# Redesigning a minibinder against a glycosyltransferase 2-like protein

The target was a glycosyltransferase 2-like domain-containing protein from the Patescibacteria group.

Target sequence: MIKRANISVIIPIFNEEKTIGDVIKIVGSWPMQPEIVVVDDGSTDGSDLVVWDLGVNIRFVKLKQNHGKGWALAQGIKESGGEVLMFLDGDIVGLTHKDLEKLIAPILNNRVDMVLGAVRFLRFKLLGPVPAISGVRVVLRKNVDSHFETMKTTGYGVEMLLNKIHANLRVMTVDLPTVYIVDKLKKQSIGVALTSYIKEWEEVGKQILAGWKT

Starting binder: MKKAIFRGRTAYVETDPDDPNIITTYHIEQPDGRFTTIRLKVLDDDGNPVDPPDHFKPEPIDEE

In silico complex, binder last:
Amino acid sequence: MIKRANISVIIPIFNEEKTIGDVIKIVGSWPMQPEIVVVDDGSTDGSDLVVWDLGVNIRFVKLKQNHGKGWALAQGIKESGGEVLMFLDGDIVGLTHKDLEKLIAPILNNRVDMVLGAVRFLRFKLLGPVPAISGVRVVLRKNVDSHFETMKTTGYGVEMLLNKIHANLRVMTVDLPTVYIVDKLKKQSIGVALTSYIKEWEEVGKQILAGWKT
Amino acid sequence: MKKAIFRGRTAYVETDPDDPNIITTYHIEQPDGRFTTIRLKVLDDDGNPVDPPDHFKPEPIDEE
């Protein structure tokens, strides 16, 4: 069993001033009382000031310019101390303590090595969740620590890298039916973003199959 | 620690022991009298700590 105090929640942000405050508040009021690490990946809006006004104990890592989500997550892991790492996106709404408990419990009970949180899209509610690309995850530090340099260079592909790292490990998806991604782009742009995710996923799948050949 | 005013609140700040110009920690008084702690690290493109931006710098109460 991993002790409750050995949990770090890592929240990478880039220009998320409208949503980040509520994410941090729900985590900060969680009875689990995890370490909270917020990584500002060079935001140009009011995101960093929002974080400072919340009255929540945090470790705030500010990068001078945008380097991408993989870089931000890598720095957040480096600055955190927990044996269990929870990754949350800064652009989600509707997160609850029960959702956090659903995410963490399988890891704490040693049932799996990664949990994927199935979240939905606020502007496209009929589009079901796509767990394979979710930024809402729980992992064990021991499985990701050695990938710091690769994670720094993946750019957009960090979720696919996490899938690859766990290809031969135990993985579970949990449904988070009230949690939604707030789309920052216009409706017509979401199709382009999903197409890019699908393309990246196919490439990772090919690499996993190639690596399994004897 | 140095006492200061940060965004209209009483705060106590800590600096890097090797560089007193780099603020590393803010202990900020809340309306209910409790203090919350923000540990700050600002990194340049090489991953090295640098001074926080001016809008993070507190107003000093006493010169030291």
């Amino acid at each position: 069993m991993i002790k409750r105090a050995n949990i770090s929640v890592i929240i990478p942000i880039f220009n998320e001033e409208k949503t980040i405050g509520d994410v941090i508040k729900i985590v900060g009021s969680w009875p689990m009382q995890p370490e909270i690490v917020v990584v500002d990946d060079g935001s140009t809006d009011g995101s960093d000031l929002v974080v400072w006004d919340l009255g929540v104990n945090i470790r705030f890592v500010k990068l001078k310019q945008n380097h991408g989500k993989g870089w931000a997550l890598a720095q957040g892991i480096k600055e955190s101390g927990g044996e269990v790492l929870m990754f949350l996106d800064g652009d989600i709404v509707g997160l609850t303590h029960k959702d956090l408990e659903k995410l963490i419990a399988p890891i704490l009970n040693n049932r799996v090595d990664m949990v994927l949180g199935a979240v939905r899209f606020l502007r496209f509610k009929l589009l079901g969740p796509v767990p394979a690309i979710s930024g809402v995850r729980v992992v064990l530090r021991k499985n990701v620590d050695s990938h710091f340099e690769t994670m720094k260079t993946t750019g957009y592909g960090v979720e696919m890298l996490l899938n690859k790292i766990h290809a031969n490990l135990r993985v579970m998806t949990v449904d988070l039916p009230t949690v939604y991604i707030v789309d920052k782009l216009k409706k017509q742009s979401i199709g382009v973003a999903l197409t890019s995710y699908i393309k990246e996923w196919e490439e990772v799948g090919k690499q996993i199959l190639a690596g399994w050949k004897t | 620690m140095k006492k200061a005013i940060f965004r209209g609140r009483t705060a106590y700040v800590e600096t890097d022991p090797d560089d007193p110009n780099i603020i590393t920690t803010y202990h900020i008084e809340q309306p209910d009298g409790r203090f919350t702690t923000i540990r700050l690290k600002v990194l340049d493109d090489d991953g090295n700590p640098v001074d926080p931006p001016d809008h993070f710098k507190p107003e000093p109460i006493d010169e030291e």

All structures and binding effects here were predicted rather than measured, and they may be mistaken.

## 1. T37L + I38E + D45A

The variant T37L + I38E + D45A was predicted to be very harmful, so the starting design was kept. Binder L37 preserved the backbone hydrogen bonds to target N57 and I58. Binder E38 still met target W52 and I58, but a carboxylate against these nonpolar side chains was probably costly. Binder A45 lost the hydrogen bond to target H67. The three effects could not be separated.

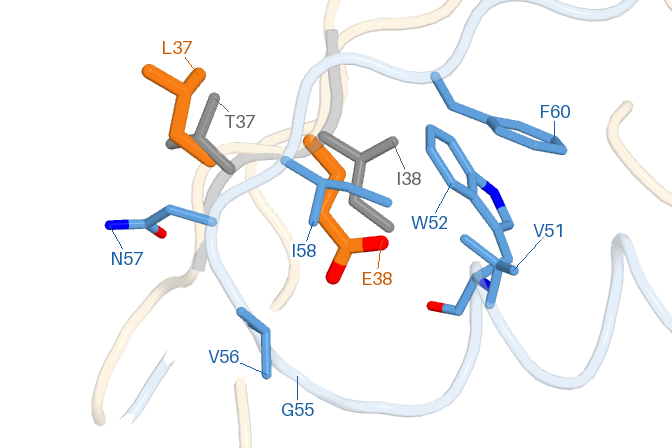
I38E and T37L, with old side chains in gray, new ones in orange, and target residues including W52, N57 and I58 in blue. Throughout, dashed lines are the polar contacts of just the one model drawn; only those that persist from model to model count as bonds in the text.

## 2. P20D + Q30K

P20D + Q30K was predicted to be neutral and was not adopted. Binder position 20 lay in a loop with no lasting contact with the target, while position 30 only grazed target G55 as either glutamine or lysine. Neither new charge found a partner across the interface.

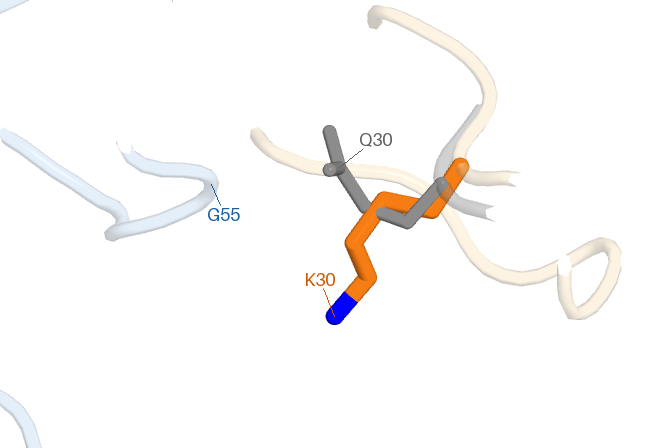
Q30K beside target G55.

## 3. R7Y + K41Q

With R7Y + K41Q, the binder was less likely to bind, by the model, and both replacements were dropped. Binder Y7 still rested against target L49 but lacked arginine's salt bridge to target D53. Binder Q41 kept the backbone hydrogen bonds to target F60 and K62 but lacked lysine's salt bridge to target E79. Losing either charge pair could have caused the decline.

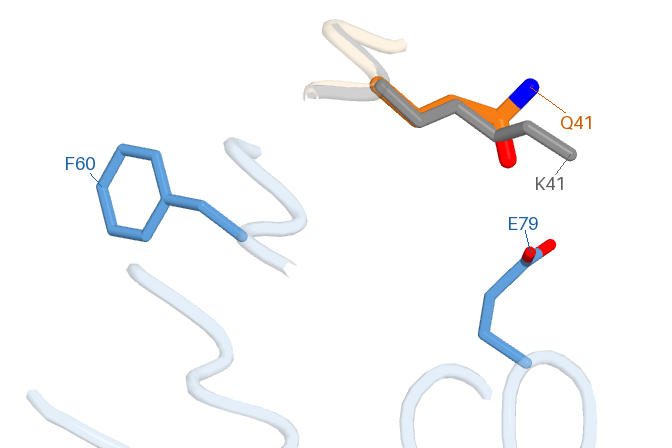
K41Q with target F60 and E79.

## 4. F35T + I38L + L43F

F35T + I38L + L43F ranked far worse than the starting design and was discarded. Locally, little changed: binder T35 remained peripheral, L38 still met target W52 and I58, and binder F43 added contact with target Q75. Elsewhere, binder Y26 and L40 lost touch with target W52, and binder D45 lost its hydrogen bond to target H67. The new shapes may have disturbed packing around the tryptophan.

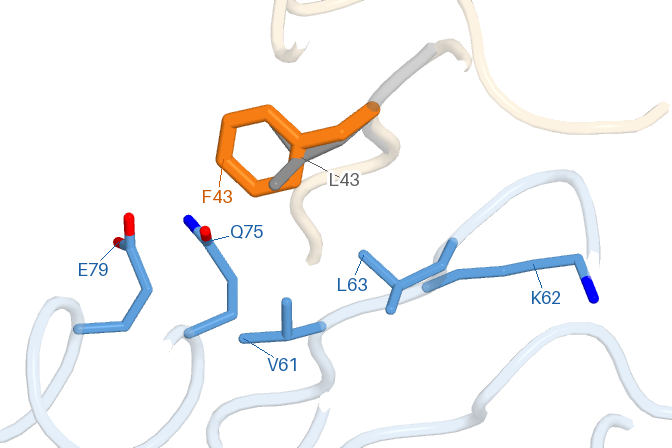
L43F among target V61, L63, Q75 and E79.

## 5. D44E + D45H

The pair D44E + D45H was predicted to be harmless but offered no gain, and it was set aside. Binder position 44 stayed at the fringe of target K64. Binder H45 hydrogen-bonded to target H67, as aspartate had, and also reached target W71. This loop evidently accommodated a quite different side chain.

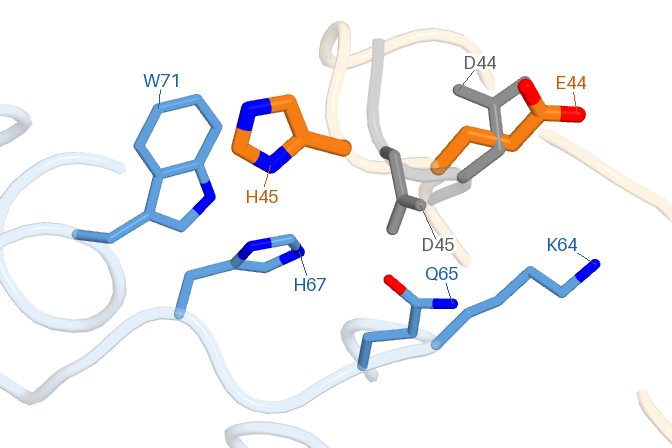
D45H and D44E near target K64, Q65, H67 and W71.

## 6. T36S + F56L

T36S + F56L was predicted to stabilize the complex and became the best design so far. Binder S36 lay against target G55, as threonine had. At binder position 56, phenylalanine had touched target D48, L49, W52, F60 and K62, of which leucine retained only D48 and W52. Neighbouring binder H55 gained packing against target D48. A smaller side chain may have let the loop settle more comfortably, although the benefit could also have come from serine.

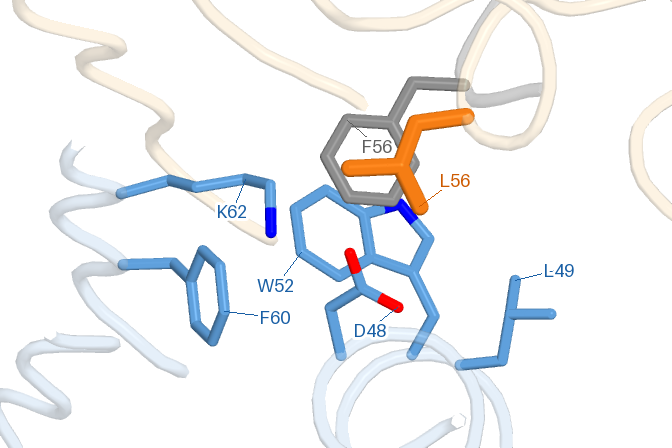
F56L with target D48, L49, W52, F60 and K62.

## 7. R7K + D44G

R7K + D44G ranked about level with variant 6, which remained the best design so far. Binder K7 only brushed target L49 and made no salt bridge to target D53, which paired with binder R9 instead. Binder G44, like the aspartate before it, had little contact with target K64. The salt bridge from binder position 7 thus appeared dispensable in this setting.

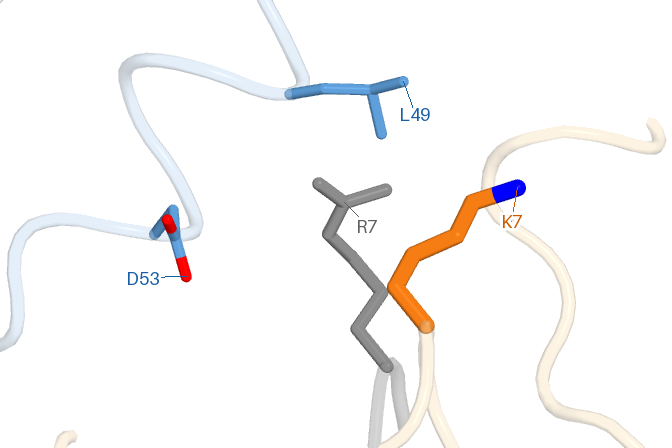
R7K near target L49 and D53.

## 8. R39P + L40P + D51E

R39P + L40P + D51E was predicted to be strongly deleterious and was rejected. The backbone of binder R39 had hydrogen-bonded to target I58 and F60, pairing the binder's fourth strand with a target strand. Those bonds vanished, as did the one between binder T37 and target N57. Proline has no amide hydrogen and restricts backbone shape, so consecutive prolines probably disrupted the pairing. Binder position 51 stayed off the interface.

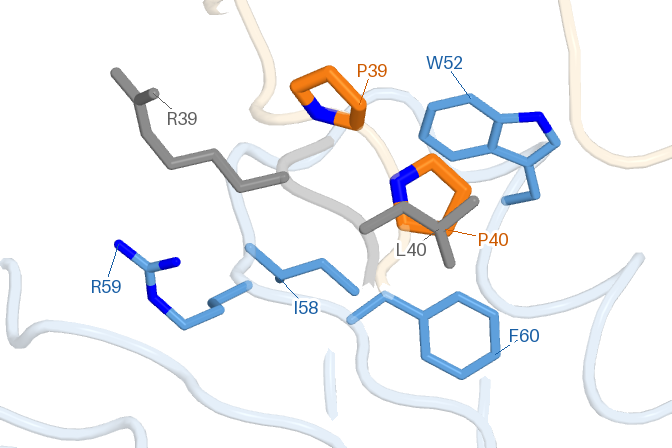
R39P and L40P opposite target W52, I58, R59 and F60.

## 9. R39F + P52A

The variant R39F + P52A was predicted to be helpful, and both replacements were carried forward. Binder R39 had placed its positive charge close to target R59. Phenylalanine removed that repulsion while still lying against the target arginine and keeping the backbone bonds to target I58 and F60. This was a plausible source of the gain, but binder A52, though not in steady contact with the target, might have contributed through its loop.

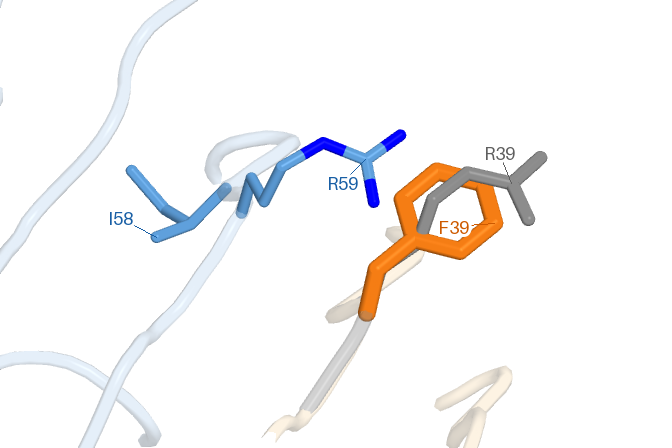
R39F beside target I58 and R59.

## 10. L43I + V50M

L43I + V50M left the binder about as likely to bind as variant 9, by the model, and was not retained. Binder I43 kept the backbone bonds to target K62 and K64 and touched target V61 as well as L63. Binder M50 leaned on target K64 just as valine had. Both exchanges preserved nonpolar character, consistent with the unchanged outcome.

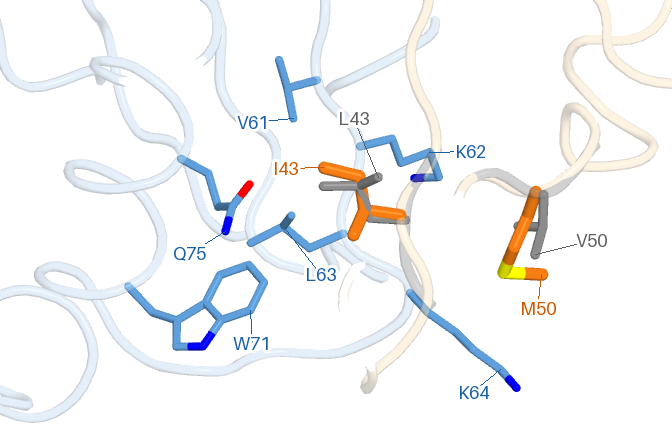
L43I and V50M along target V61, K62, L63 and K64.

## 11. R9F + F39Y + H55L

The combination R9F + F39Y + H55L was predicted to be neutral, so variant 9 stood. Binder F9 gave up a marginal contact with target D53, and binder Y39 reproduced phenylalanine's interactions, including that with target R59. Binder L55 stayed against target L49 but lost histidine's hydrogen bond and packing with target D48, suggesting that these were not essential.

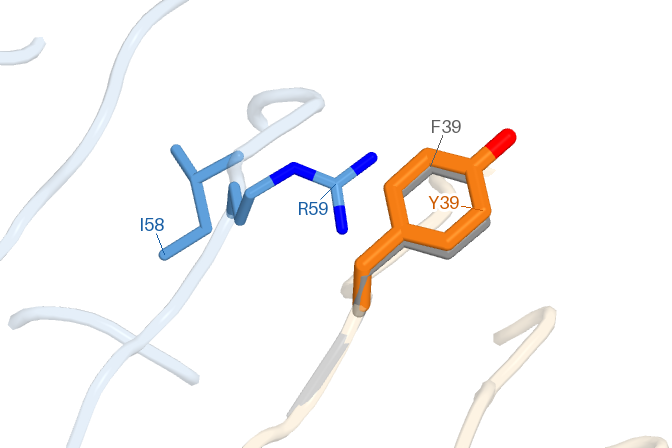
F39Y next to target I58 and R59.

## 12. R7M + D44L + P53V

R7M + D44L + P53V was predicted to destabilize the complex greatly and was abandoned. Binder M7 touched target L49 and D53 without a salt bridge, and binder R9 took over that pairing. The same handover had occurred without penalty in variant 7, so it did not explain this result. Binder L44 still skimmed target K64, and binder V53 still met target K62. Losing proline's rigidity may have mattered, but the contacts gave no clear cause.

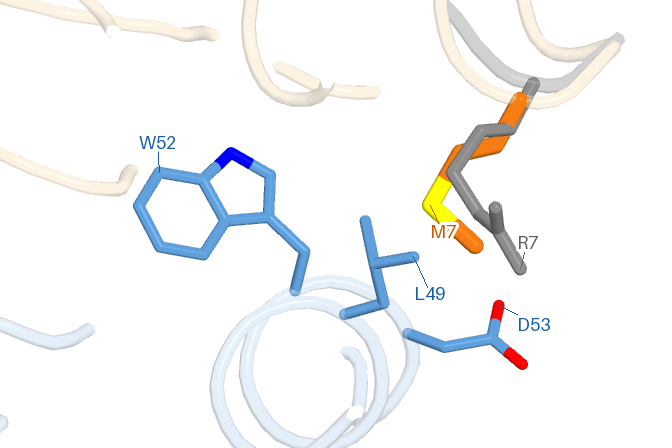
R7M with target L49, W52 and D53.

## 13. L43E + P53H

L43E + P53H ranked worse than the best design so far and was not kept. Binder E43 retained its backbone bonds and gained a hydrogen bond to target Q75. However, it put a negative charge against nonpolar target L63 and near acidic target E79, which may have outweighed the new bond. Binder H53 maintained contact with target K62, though removing the proline could also have carried a cost.

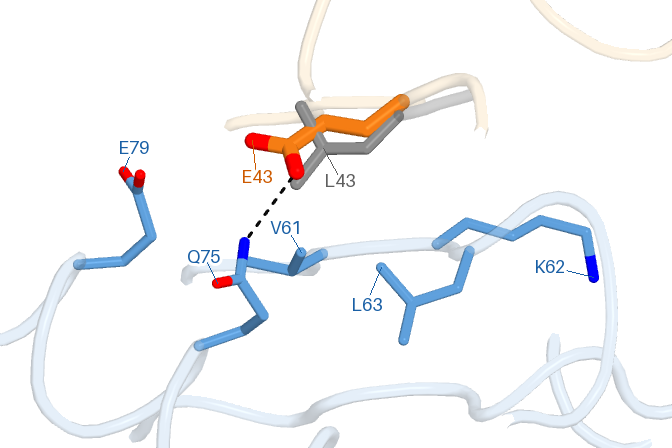
L43E among target V61, L63, Q75 and E79.

## 14. N21D + F39Y + L43I

Together, N21D + F39Y + L43I were predicted to be harmless, with no advantage over variant 9, which was retained. Binder position 21 remained away from the interface. Binder Y39 and I43 kept their backbone bonds and their respective contacts with target R59 and L63. Each of these two conservative replacements had now been tolerated in two different combinations.

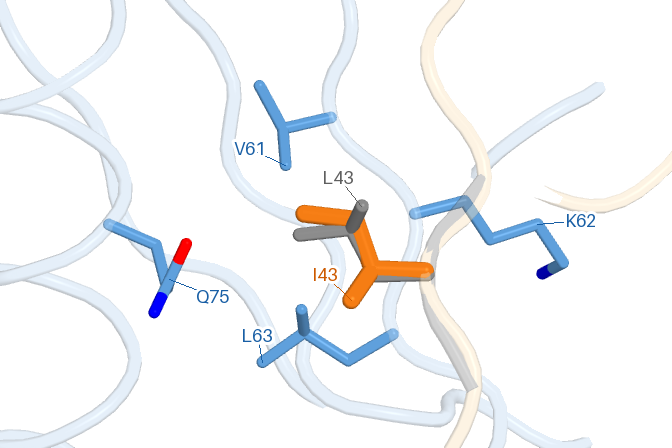
L43I near target V61, K62, L63 and Q75.

## 15. L40Y + D45N

L40Y + D45N made the binder much less likely to bind, by the model, and was discarded. Binder Y40 touched target F60 in addition to W52. Binder D45 had hydrogen-bonded to target Q65 and H67, whereas asparagine held only Q65. The bulkier tyrosine may have fitted poorly beside the target's aromatic rings, but its effect could not be separated from that of the loop replacement.

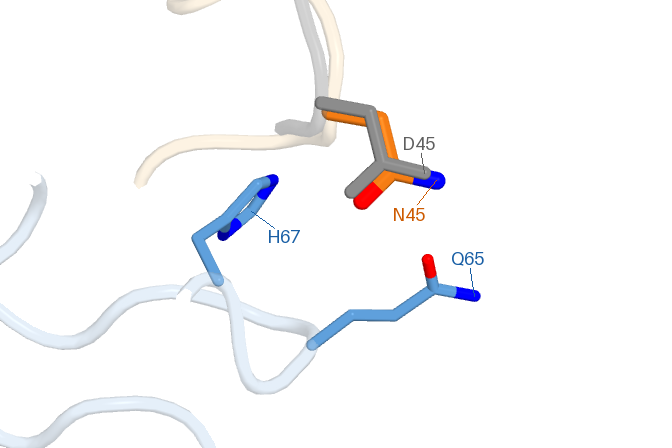
D45N with target Q65 and H67.

## 16. A4G + A11V + P60I

A4G + A11V + P60I was predicted to be beneficial and succeeded variant 9 as the best design so far. These positions lay in the binder's first, second and fifth strands, and none engaged the target consistently before or after. The only added contact was between binder F6 and target L49. An adjustment within the binder's own fold was possible, since valine and isoleucine suit strands, but the contacts did not establish a cause.

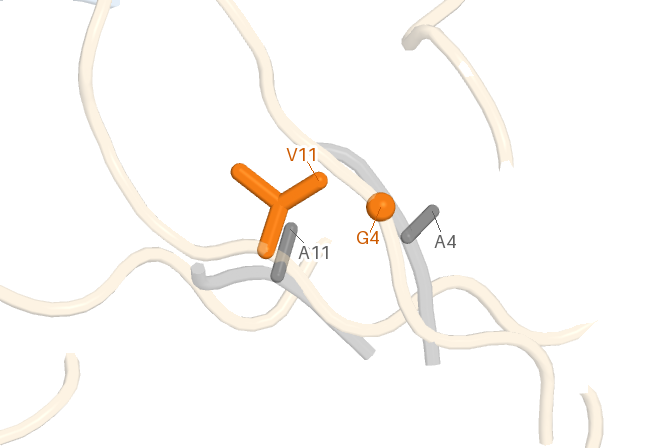
A4G and A11V, with no target residue near enough to be drawn.

## 17. Y26F + V42D

The pair Y26F + V42D was predicted to be highly harmful and was dropped. Binder F26 still met target W52, although binder L40 lost its contact with that tryptophan. Binder D42 lay against target K62 without forming a salt bridge. Aspartate suits strands less well than valine and may have unsettled the paired strand, but loss of the tyrosine hydroxyl could also have contributed.

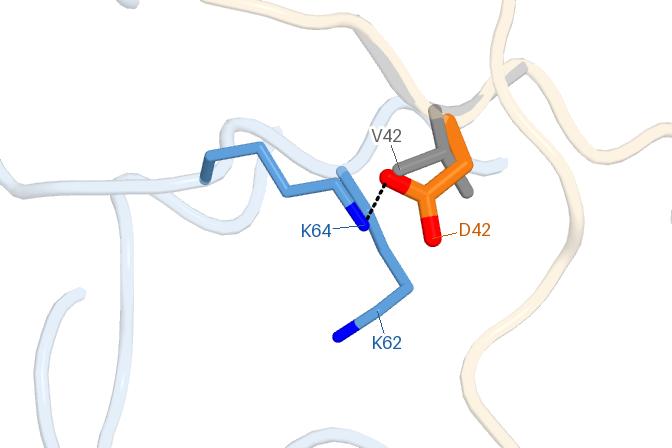
V42D beside target K62 and K64.

## 18. L43Y + D45Q

L43Y + D45Q ranked about the same as variant 16 and was not adopted. Binder Y43 preserved leucine's backbone bonds and its contacts with target V61 and L63, adding a hydrogen bond to target E79. Binder Q45 still touched target Q65 but lost the hydrogen bonds to it and to target H67. The effects may have cancelled, or both may have been small. Either way, an aromatic ring could fit at binder position 43, so size there was unlikely to explain variant 4 by itself.

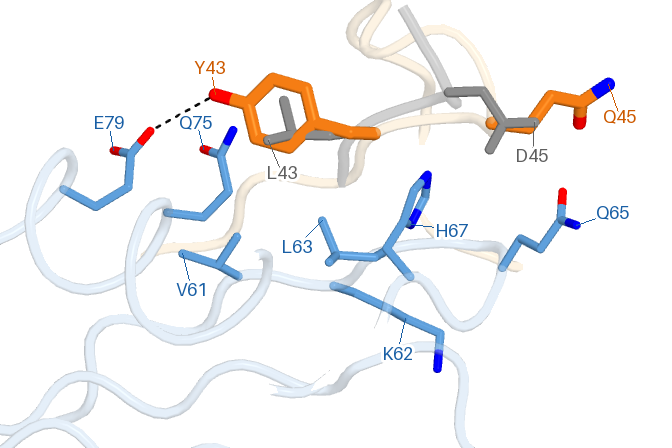
L43Y and D45Q with target V61, L63, Q65, H67 and E79.

## The final design

Variant 16 was the best overall. It carried A4G + A11V + T36S + R39F + P52A + F56L + P60I and ranked far better than the starting design, with an interface that was modelled with confidence.

Final binder: MKKGIFRGRTVYVETDPDDPNIITTYHIEQPDGRFSTIFLKVLDDDGNPVDAPDHLKPEIIDEE

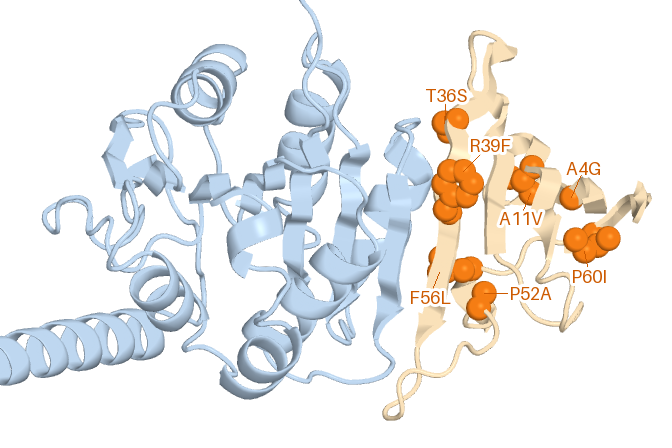
The whole final complex, with the target in pale blue, the binder in pale orange, and side chains that differ from the start as orange spheres.

## What this target wanted from a binder

The predictions favored an unbroken binder strand whose positions 37, 39, 41 and 43 paired with the backbone of target I58, F60, K62 and K64. Along it, they favored an uncharged aromatic residue at binder position 39 against target R59, and lysine at binder position 41 opposite target E79. Leucine, isoleucine or tyrosine suited binder position 43 beside target V61 and L63.

Target W52 centred a nonpolar patch covered by binder F6, Y26, I28, I38, L40 and L56. Every variant that altered binder Y26, I38 or L40 ranked far worse, though always with other replacements present. Binder R7 offered a charge partner for target D53, with lysine tolerated in its place, while binder loop positions 45, 50 and 55 accepted some variation.

The predictions argued against prolines in the paired strand, acidic residues at binder positions 38, 42 and 43, and replacing binder P53, although each warning rested on combined replacements. Overall, they favored preserving the strand pairing and the fit around target W52, and keeping like charges apart, over simply adding contacts.